Mutating a nanobody against a divalent cation tolerance protein

The starting design is a 123-residue nanobody (VHH) that sits with its CDR2 and CDR3 loops against a divalent cation tolerance protein from Alcaligenaceae. All structures and binding outcomes here are computed, and none has been tested by experiment.

Target: MTFVFISKVIFMKTDTGNCIVIYSTVPDLLLGKRIAHILVEEKLAACVNLSAPGLSIYLWENVVEGTEEITLTIKTTRESQQACIQKIAQLHPYELPEIIVVPILDGHAPYLYWVQQQTKI

Starting binder: QVQLQESGGGLVQAGGSLRLSCAASERPISDYAVGWFRQAPGREREFLAQITRSRNVPYYAESVKDRTTISRDNAKNTVYLEMNNLNADDTGIYFCAAHNGLFGITERHYKYWGQGTQVTVSS

Backbone model:
């Protein structure tokens, strides 16, 4: 039975060091859904979570301003990182879109394995 | 300050196409993100499209994305809006507008506005 290879290697050898979260914010839900669909369809991300609308607060022209935005939480891998960033930037309407990468230090091993499998071509 | 002038409006047959121009003066259009808006009589001004300043990324309102193209020609100091398959609901005053901010695509972010050009779609 080949299960021994999968169970031993995957559970004991799952490397969490290559999984990442990419965060981005978008001005509206329809754009967020479009970006999420494209990233998943092109296997650039395993999953994209879209938040409820929130406020982004920042200094603009010496005035503190707030604007409603939706956060994208994108689960992917370091191997897909640059292609994912480039795709988001190609679709994003801001001159300086927020696109930041956070490493996943550890997690539920079967879930992280699933992320890896969903982003393989 | 940048000054914007729309042109290319007028009477268009239903099913036809339009090509609007947004010519900039006093400053290079390359310094700005540029958007197009329209306003039908008795309705609020609606966003149609934006093109970013330095990355040249187009963005379209969902309602028009399948038939609309925004483009930039910095050598001519002009931004264009092309729209196909026009219908009566496309009748209105079309405005180009510009901003040099880093974030935002909503009307409140646009600082500089053209005077508008009338587009009328006949049946």
């Amino acid at each position: 039975m080949t299960f021994v290879f999968i169970s031993k290697v995957i559970f004991m050898k799952t490397d969490t060091g290559n999984c990442i979260v990419i965060y981005s914010t978008v001005p509206d839900l329809l754009l967020g859904k479009r970006i999420a669909h494209i990233l998943v369809e092109e296997k650039l991300a395993a999953c994209v979570n879209l938040s409820a609308p929130g406020l982004s607060i920042y200094l603009w022209e010496n005035v503190v301003e707030g604007t409603e935005e939706i956060t994208l939480t994108i689960k992917t891998t370091r191997e897909s990182q640059q292609a994912c960033i480039q795709k988001i930037a190609q679709l994003h309407p801001y001159e300086l879109p927020e696109i930041i990468v956070v490493p996943i230090l550890d997690g539920h091993a079967p879930y992280l394995y699933w992320v890896q499998q969903q982003t393989k071509i | 300050q940048v000054q914007l002038q729309e042109s290319g409006g007028g009477l268009v047959q239903a099913g036809g196409s339009l090509r609007l121009s947004c010519a900039a003066s006093e400053r290079p259009i390359s310094d700005y993100a540029v958007g197009w808006f329209r306003q039908a009589p008795g309705r609020e001004r609606e966003f149609l499209a934006q093109i970013t300043r330095s990355r040249n990324v187009p963005y379209y309102a969902e309602s028009v994305k399948d038939r609309t193209t925004i483009s930039r020609d910095n050598a001519k100091n002009t931004v264009y809006l092309e729209m196909n398959n026009l219908n009566a609901d496309d009748t209105g005053i079309y405005f180009c507008a510009a901003h040099n901010g880093l974030f935002g695509i909503t009307e409140r972010h646009y600082k500089y506005w053209g005077q508008g050009t009338q587009v009328t779609v006949s049946s």

Numbering runs sequentially along each chain, with no antibody scheme. Both CDRs meet the target loop from H92 to L96. CDR2 also reaches target A89, Q90 and D28, while CDR3 reaches target Y58, W60, E61 and E65. Every mutation is in the binder, and each mutant is built from and compared with the running best, initially the starting design.

Q: What is the predicted effect of S to Y at position 54 with G to S at position 104?

A: Unfavourable: predicted binding suffers. Binder S54 hydrogen-bonds to target E95, and binder G104 grazes target Y94. The mutant cannot be placed reliably, so its contacts offer no explanation.

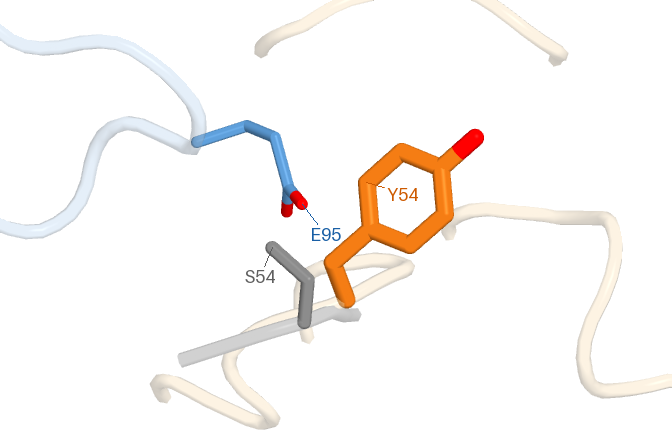
S to Y at position 54 beside target E95; close-ups show the old side chain in gray, the new in orange and target residues in blue. The close-ups each come from a single predicted structure, whose polar contacts are dashed; the text follows the consensus of the predictions, so the two can differ.

Q: Is predicted binding preserved, improved or reduced following Q to F at position 50 and V to Q at position 57?

A: Reduced. Binder Q50 hydrogen-bonds to the backbone of target P93, and binder V57 rests against target Q90. A phenyl ring cannot make that bond, which may matter, but the mutant's placement is uncertain.

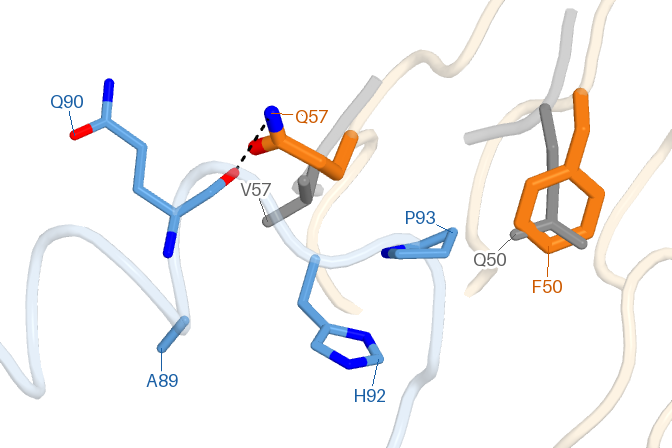
V to Q at position 57 and Q to F at position 50, with target A89, Q90, H92 and P93.

Q: Do R to N at position 53 and H to V at position 109 help, hurt or leave the prediction alone?

A: They hurt predicted binding. Binder R53 forms a salt bridge with target E95, while binder H109 lies against target W60 and hydrogen-bonds to target E65. The mutations remove a charge and a polar ring, but no dependable model shows which matters.

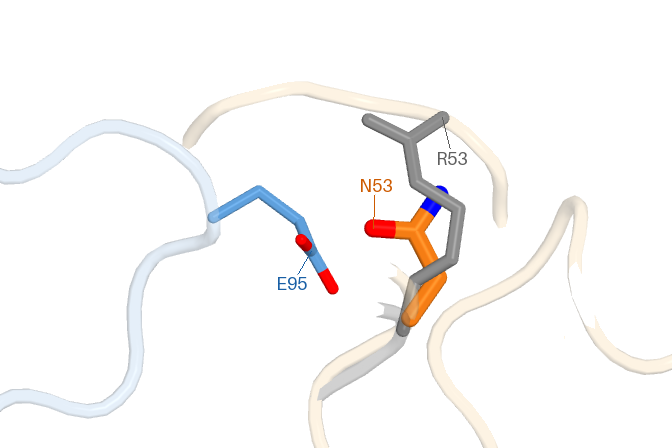
R to N at position 53, with target E95.

Q: With Q to A at position 50 and I to V at position 105, would the modelled complex be more or less stable?

A: Less stable, by prediction. Binder Q50 and I105 both contact target P93, and shorter side chains may fall short of it. That is only an inference, since the mutant finds no convincing position.

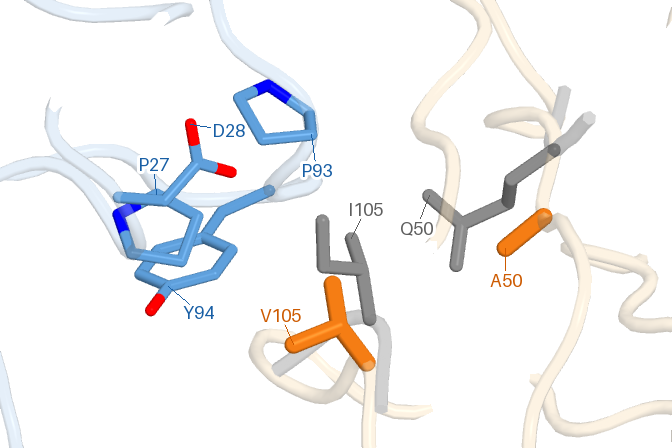
I to V at position 105 and Q to A at position 50, with target P27, D28, P93 and Y94.

Q: Does F to H at position 103 strengthen or weaken the predicted complex?

A: Neither, to any clear degree. Binder F103 nestles among target Y58, Y94 and L96. Histidine keeps only Y94 as a packing partner but hydrogen-bonds to the L96 backbone, apparently an even trade. The running best stays.

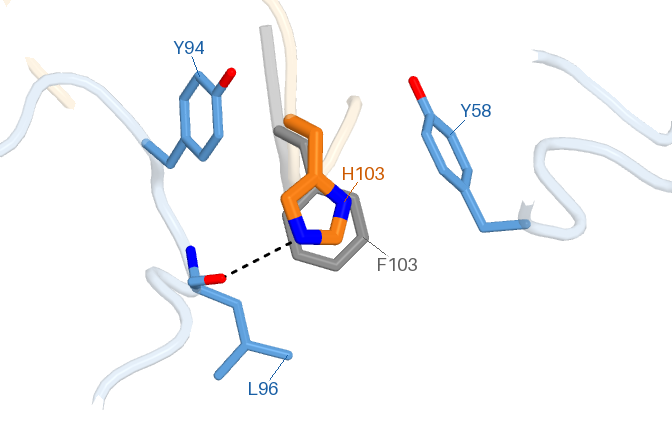
F to H at position 103, with target Y58, Y94 and L96.

Q: What follows for predicted binding from R to V at position 53, L to T at position 102 and G to N at position 104?

A: Predicted binding becomes much weaker. In the running best, binder R53 and L102 both use their backbones to bond with target E95, and L102 also bonds with target L96. Branching close to the backbone, as in valine and threonine, could disturb this, but the mutant has no trustworthy model.

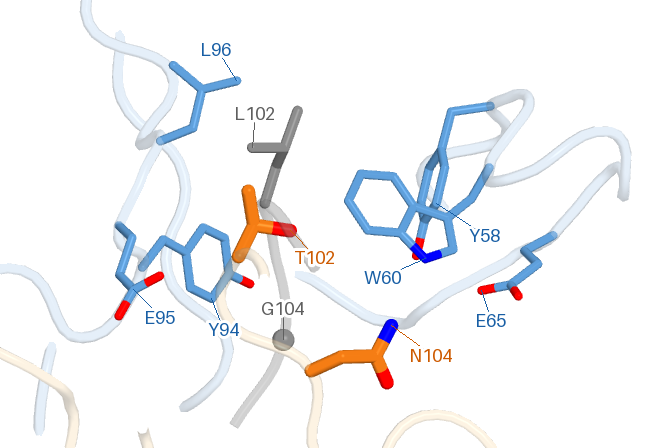
L to T at position 102 and G to N at position 104, with target Y58, W60, E65, Y94, E95 and L96.

Q: How would you characterise T to N at position 52 with G to N at position 104?

A: Favourable: predicted binding improves, and this mutant becomes the running best. Binder N52, like the threonine, only brushes the target loop. Binder N104 reaches target W60, where glycine merely skimmed Y94, and binder V57 gains contact with target L91. The added packing may explain the gain, though neither mutation is tested alone.

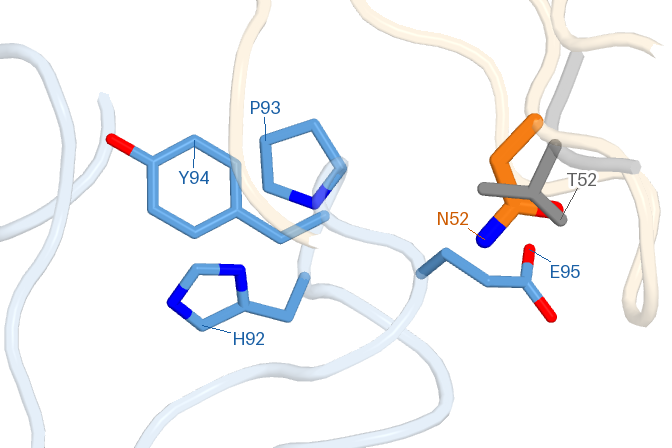
T to N at position 52, with target H92, P93, Y94 and E95.

Q: Is predicted binding preserved, improved or reduced after S to Q at position 54 and F to L at position 103?

A: Roughly preserved, so the running best stays. Binder position 54 loses its side-chain bond to target E95 but keeps the backbone one. Leucine at 103 retains target Y58 and exchanges target Y94 for L96, while binder N104 takes up Y94. Position 103 seems not to need an aromatic ring.

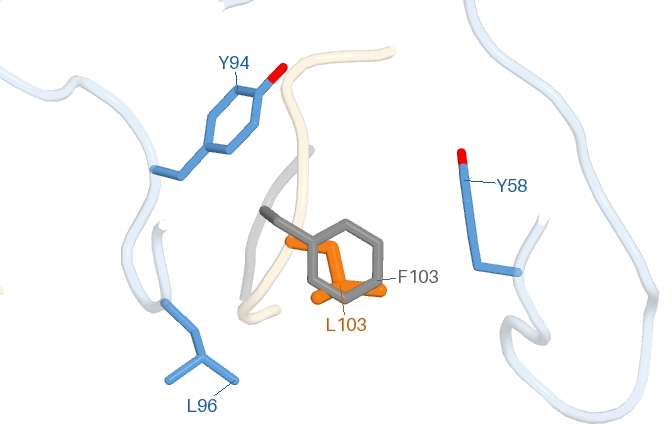
F to L at position 103, with target Y58, Y94 and L96.

Q: Do R to Y at position 55, L to G at position 102 and F to H at position 103 help, hurt or make no difference?

A: They help predicted binding, and all carry forward. Binder R55 bonds to the backbone of target A89, whereas tyrosine lies along the helix at A89 and Q90 and hydrogen-bonds to target Q86. Binder G102 gives up side-chain packing but keeps the backbone bonds to target E95 and L96. Binder H103 touches target Y58 and L96, and binder N52 gains a bond to the target H92 backbone. Some packing is lost elsewhere, and the credit cannot be divided.

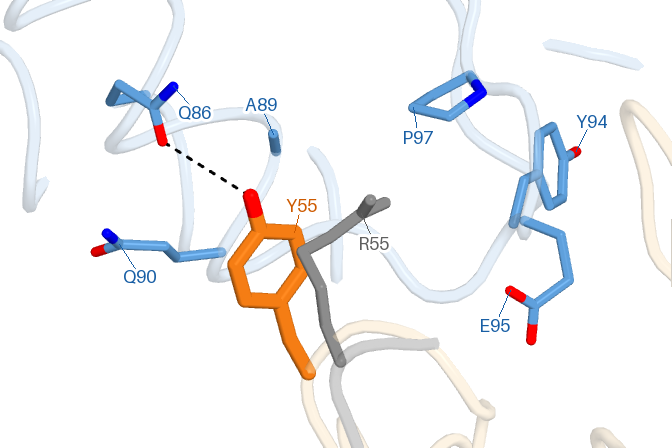
R to Y at position 55, with target Q86, A89, Q90, Y94, E95 and P97.

Q: If R to S at position 53 went into the binder, would the modelled complex be more or less stable?

A: More stable, by prediction, and serine joins the running best. The salt bridge to target E95 gives way to a hydrogen bond, and the backbone bond remains. Binder H99 now touches E95, while binder S54 loses its bond to it. A small hydroxyl side chain seems to fit this crowded spot better than a long, flexible charged one.

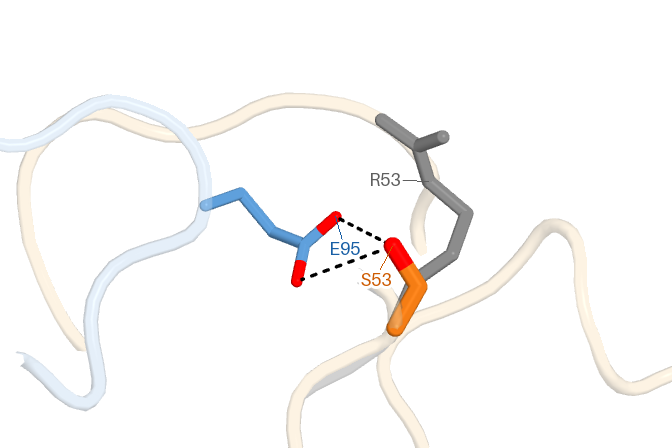
R to S at position 53, with target E95.

Q: Do Y to R at position 55 and V to T at position 57 strengthen or weaken the predicted complex?

A: They weaken it in the model. Arginine still lies against the target helix but trades the Q86 bond for one to the A89 backbone. Threonine keeps valine's contacts with target L91, H92 and P93 and adds a bond to the target Q90 backbone. Binder H99 leaves target E95. The new bonds apparently fail to offset the losses.

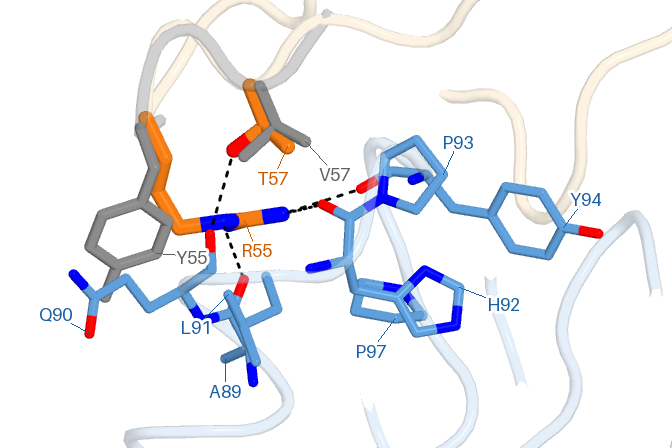
V to T at position 57 and Y to R at position 55, with target A89, Q90, L91, H92, P93, Y94 and P97.

Q: What consequence do N to R at position 52 and S to Y at position 53 have for predicted binding?

A: Predicted binding becomes much weaker. Arginine bonds to the target backbone at A89, H92 and Y94 and forms a salt bridge with target E95. Tyrosine replaces serine's side-chain bond to E95 with packing. Yet binder V57 loses target L91, H92 and P93, suggesting that the added bulk pushes part of CDR2 away.

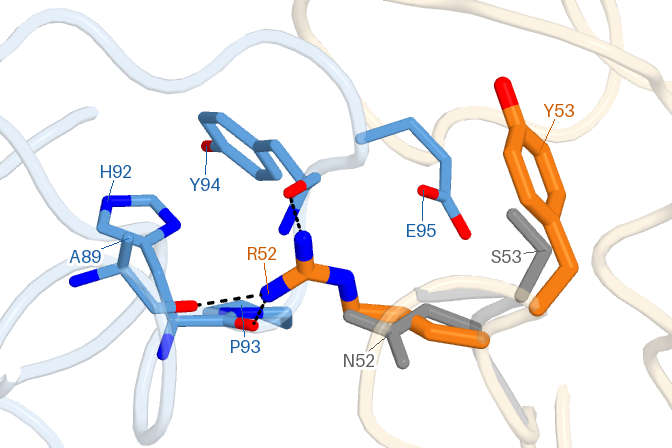
N to R at position 52 and S to Y at position 53, with target A89, H92, P93, Y94 and E95.

Q: What is the predicted effect of Y to D at position 59 with H to S at position 99?

A: Strongly unfavourable: predicted binding suffers badly. Binder Y59 covers target P27, D28 and P93 and hydrogen-bonds to D28, while binder H99 touches target E95. Aspartate would put a negative charge beside D28 and remove the ring, a plausible cause, though the mutant cannot be positioned with confidence.

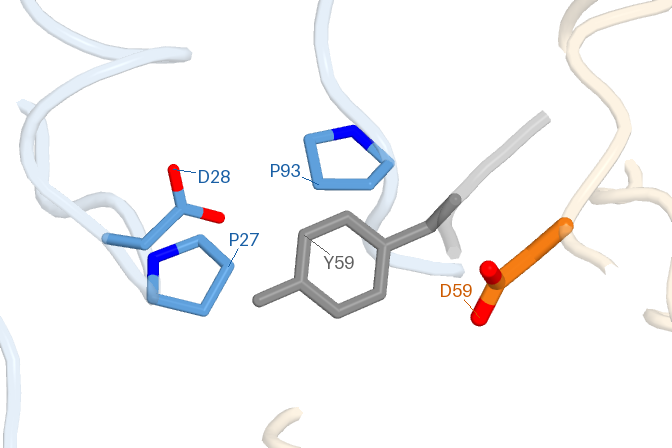
Y to D at position 59, with target P27, D28 and P93.

Q: Is predicted binding preserved, improved or reduced following G to E at position 102 and R to D at position 108?

A: Greatly reduced. Binder G102 pairs with the target backbone at E95 and L96, and binder R108 forms a salt bridge with target E65. Each mutation brings an acid near a target glutamate. Repulsion is likely, but there is no reliable model to confirm it.

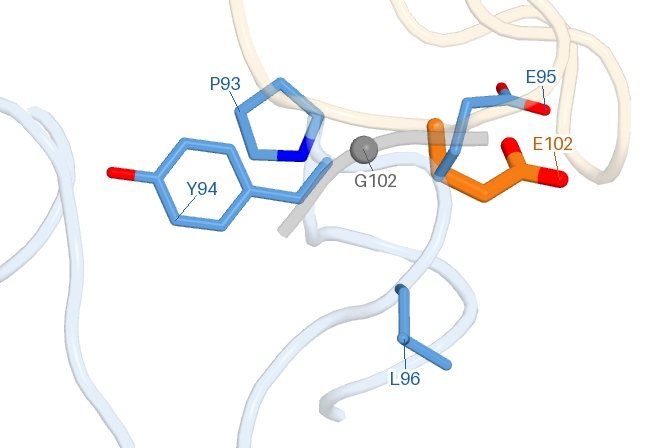
G to E at position 102, laid onto the earlier design's pose, with target P93, Y94, E95 and L96.

Q: Do N to G at position 52 and G to D at position 102 help, hurt or prove neutral?

A: They hurt predicted binding severely. Glycine at 52 loses the bond to the target H92 backbone and the packing against P93. Binder D102 keeps the backbone pairing, but binder H99 loses target E95. The missing amide, the added acid or both could be responsible.

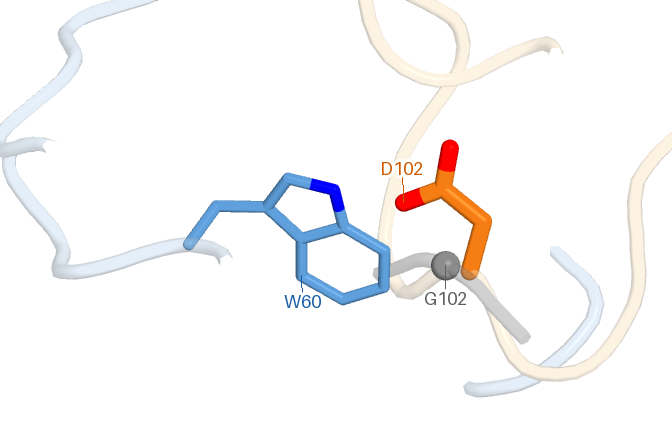
G to D at position 102, with target W60.

Q: With G to R at position 102, would the modelled complex be more or less stable?

A: Less stable, by prediction. Arginine lies against target Y58 and W60, but the backbone bonds to target E95 and L96 disappear. Binder H99 also loses target E95, and binder I105 loses target P93. Leucine and aspartate both kept the backbone pairing, so arginine's long reach may be what shifts CDR3.

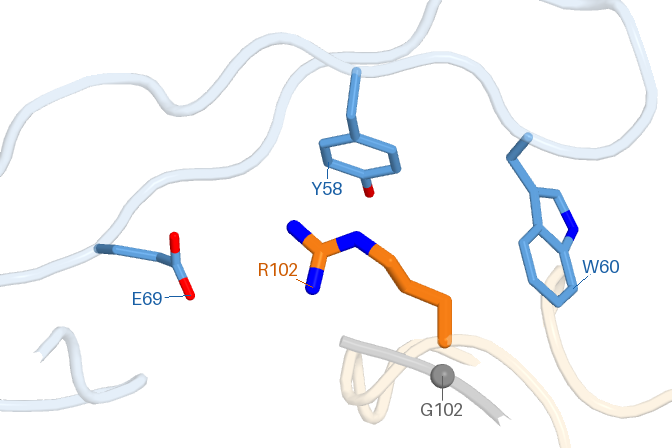
G to R at position 102, with target Y58, W60 and E69.

Q: Do S to R at position 54, Y to W at position 59 and H to F at position 109 strengthen or weaken the predicted complex?

A: They weaken it in the model. Binder position 54 hardly meets target E95 before or after. Tryptophan adds contact with target L31 but loses the hydrogen bond to D28. Phenylalanine keeps target W60 but loses Y58 and the bond to E65, and binder N104 changes bonding partners. The polar groups on the original rings probably matter.

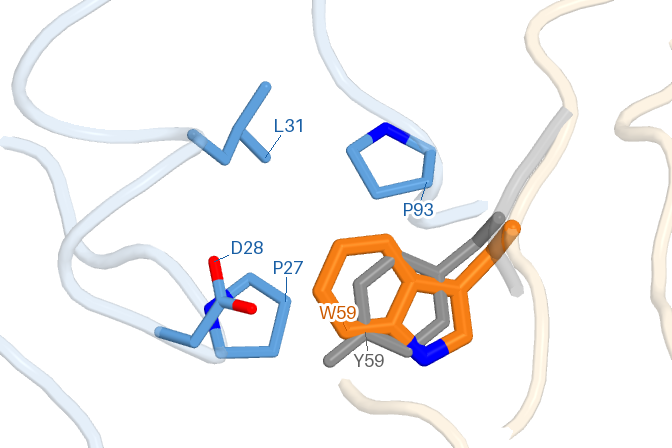
Y to W at position 59, with target P27, D28, L31 and P93.

Q: What consequence does N to H at position 52 have for predicted binding?

A: Predicted binding becomes much weaker. Histidine still touches target P93 and adds E95, but bonds to the target backbone at Y94 instead of H92. Binder V57 loses target H92 and P93, and binder N104 loses its bond to target Y58. As with arginine here, a larger side chain seems to unseat its neighbours.

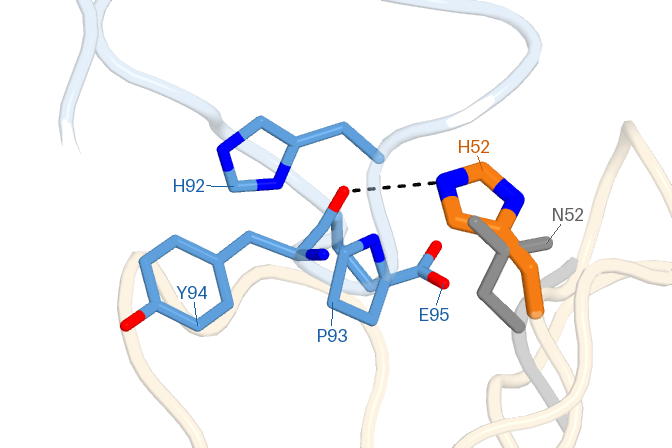
N to H at position 52, with target H92, P93, Y94 and E95.

The best design overall carries N52, S53, Y55, G102, H103 and N104. It is predicted to bind far better than the starting design, with moderate confidence in its modelled interface.

Final binder: QVQLQESGGGLVQAGGSLRLSCAASERPISDYAVGWFRQAPGREREFLAQINSSYNVPYYAESVKDRTTISRDNAKNTVYLEMNNLNADDTGIYFCAAHNGGHNITERHYKYWGQGTQVTVSS

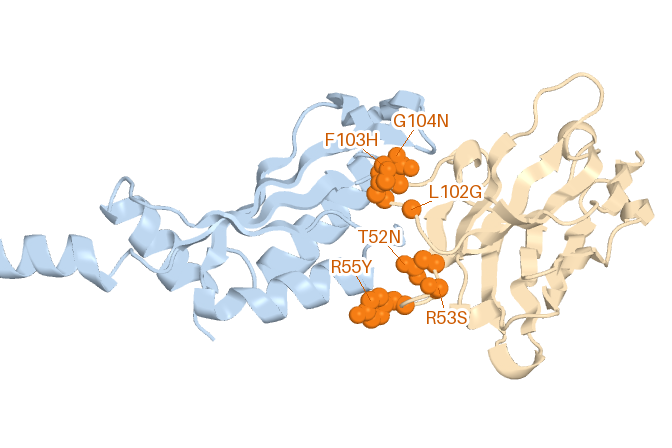
The whole final complex, with the target in pale blue, the binder in pale orange and side chains that differ from the start as orange spheres.

The predictions favour a binder that fits closely around the target loop from H92 to L96. They prefer asparagine at binder position 52, bonded to the H92 backbone, and serine at 53, bonded to E95. Glycine suits 102, where keeping the backbone pairing with E95 and L96 appears important. Binder Q50, V57 and I105 complete the hold on target P93.

Around that loop, the favoured design uses side chains that both pack and hydrogen-bond: binder Y55 at target Q86 to Q90, Y59 at target P27 and D28, N104 at target Y58, T67 and Y94, and H109 at target W60 and E65. Binder R108 and K111 supply positive charge for target E65 and E61. Much of this support comes from combined mutations or contacts alone, so it is tentative. Position 103 appears tolerant of phenylalanine, histidine or leucine.

The predictions disfavour histidine at binder position 52 and arginine at 102. Less directly, they argue against other bulky residues at 52, acids at 59, 102 or 108, and any new contact gained by loosening the fit around target P93 and E95.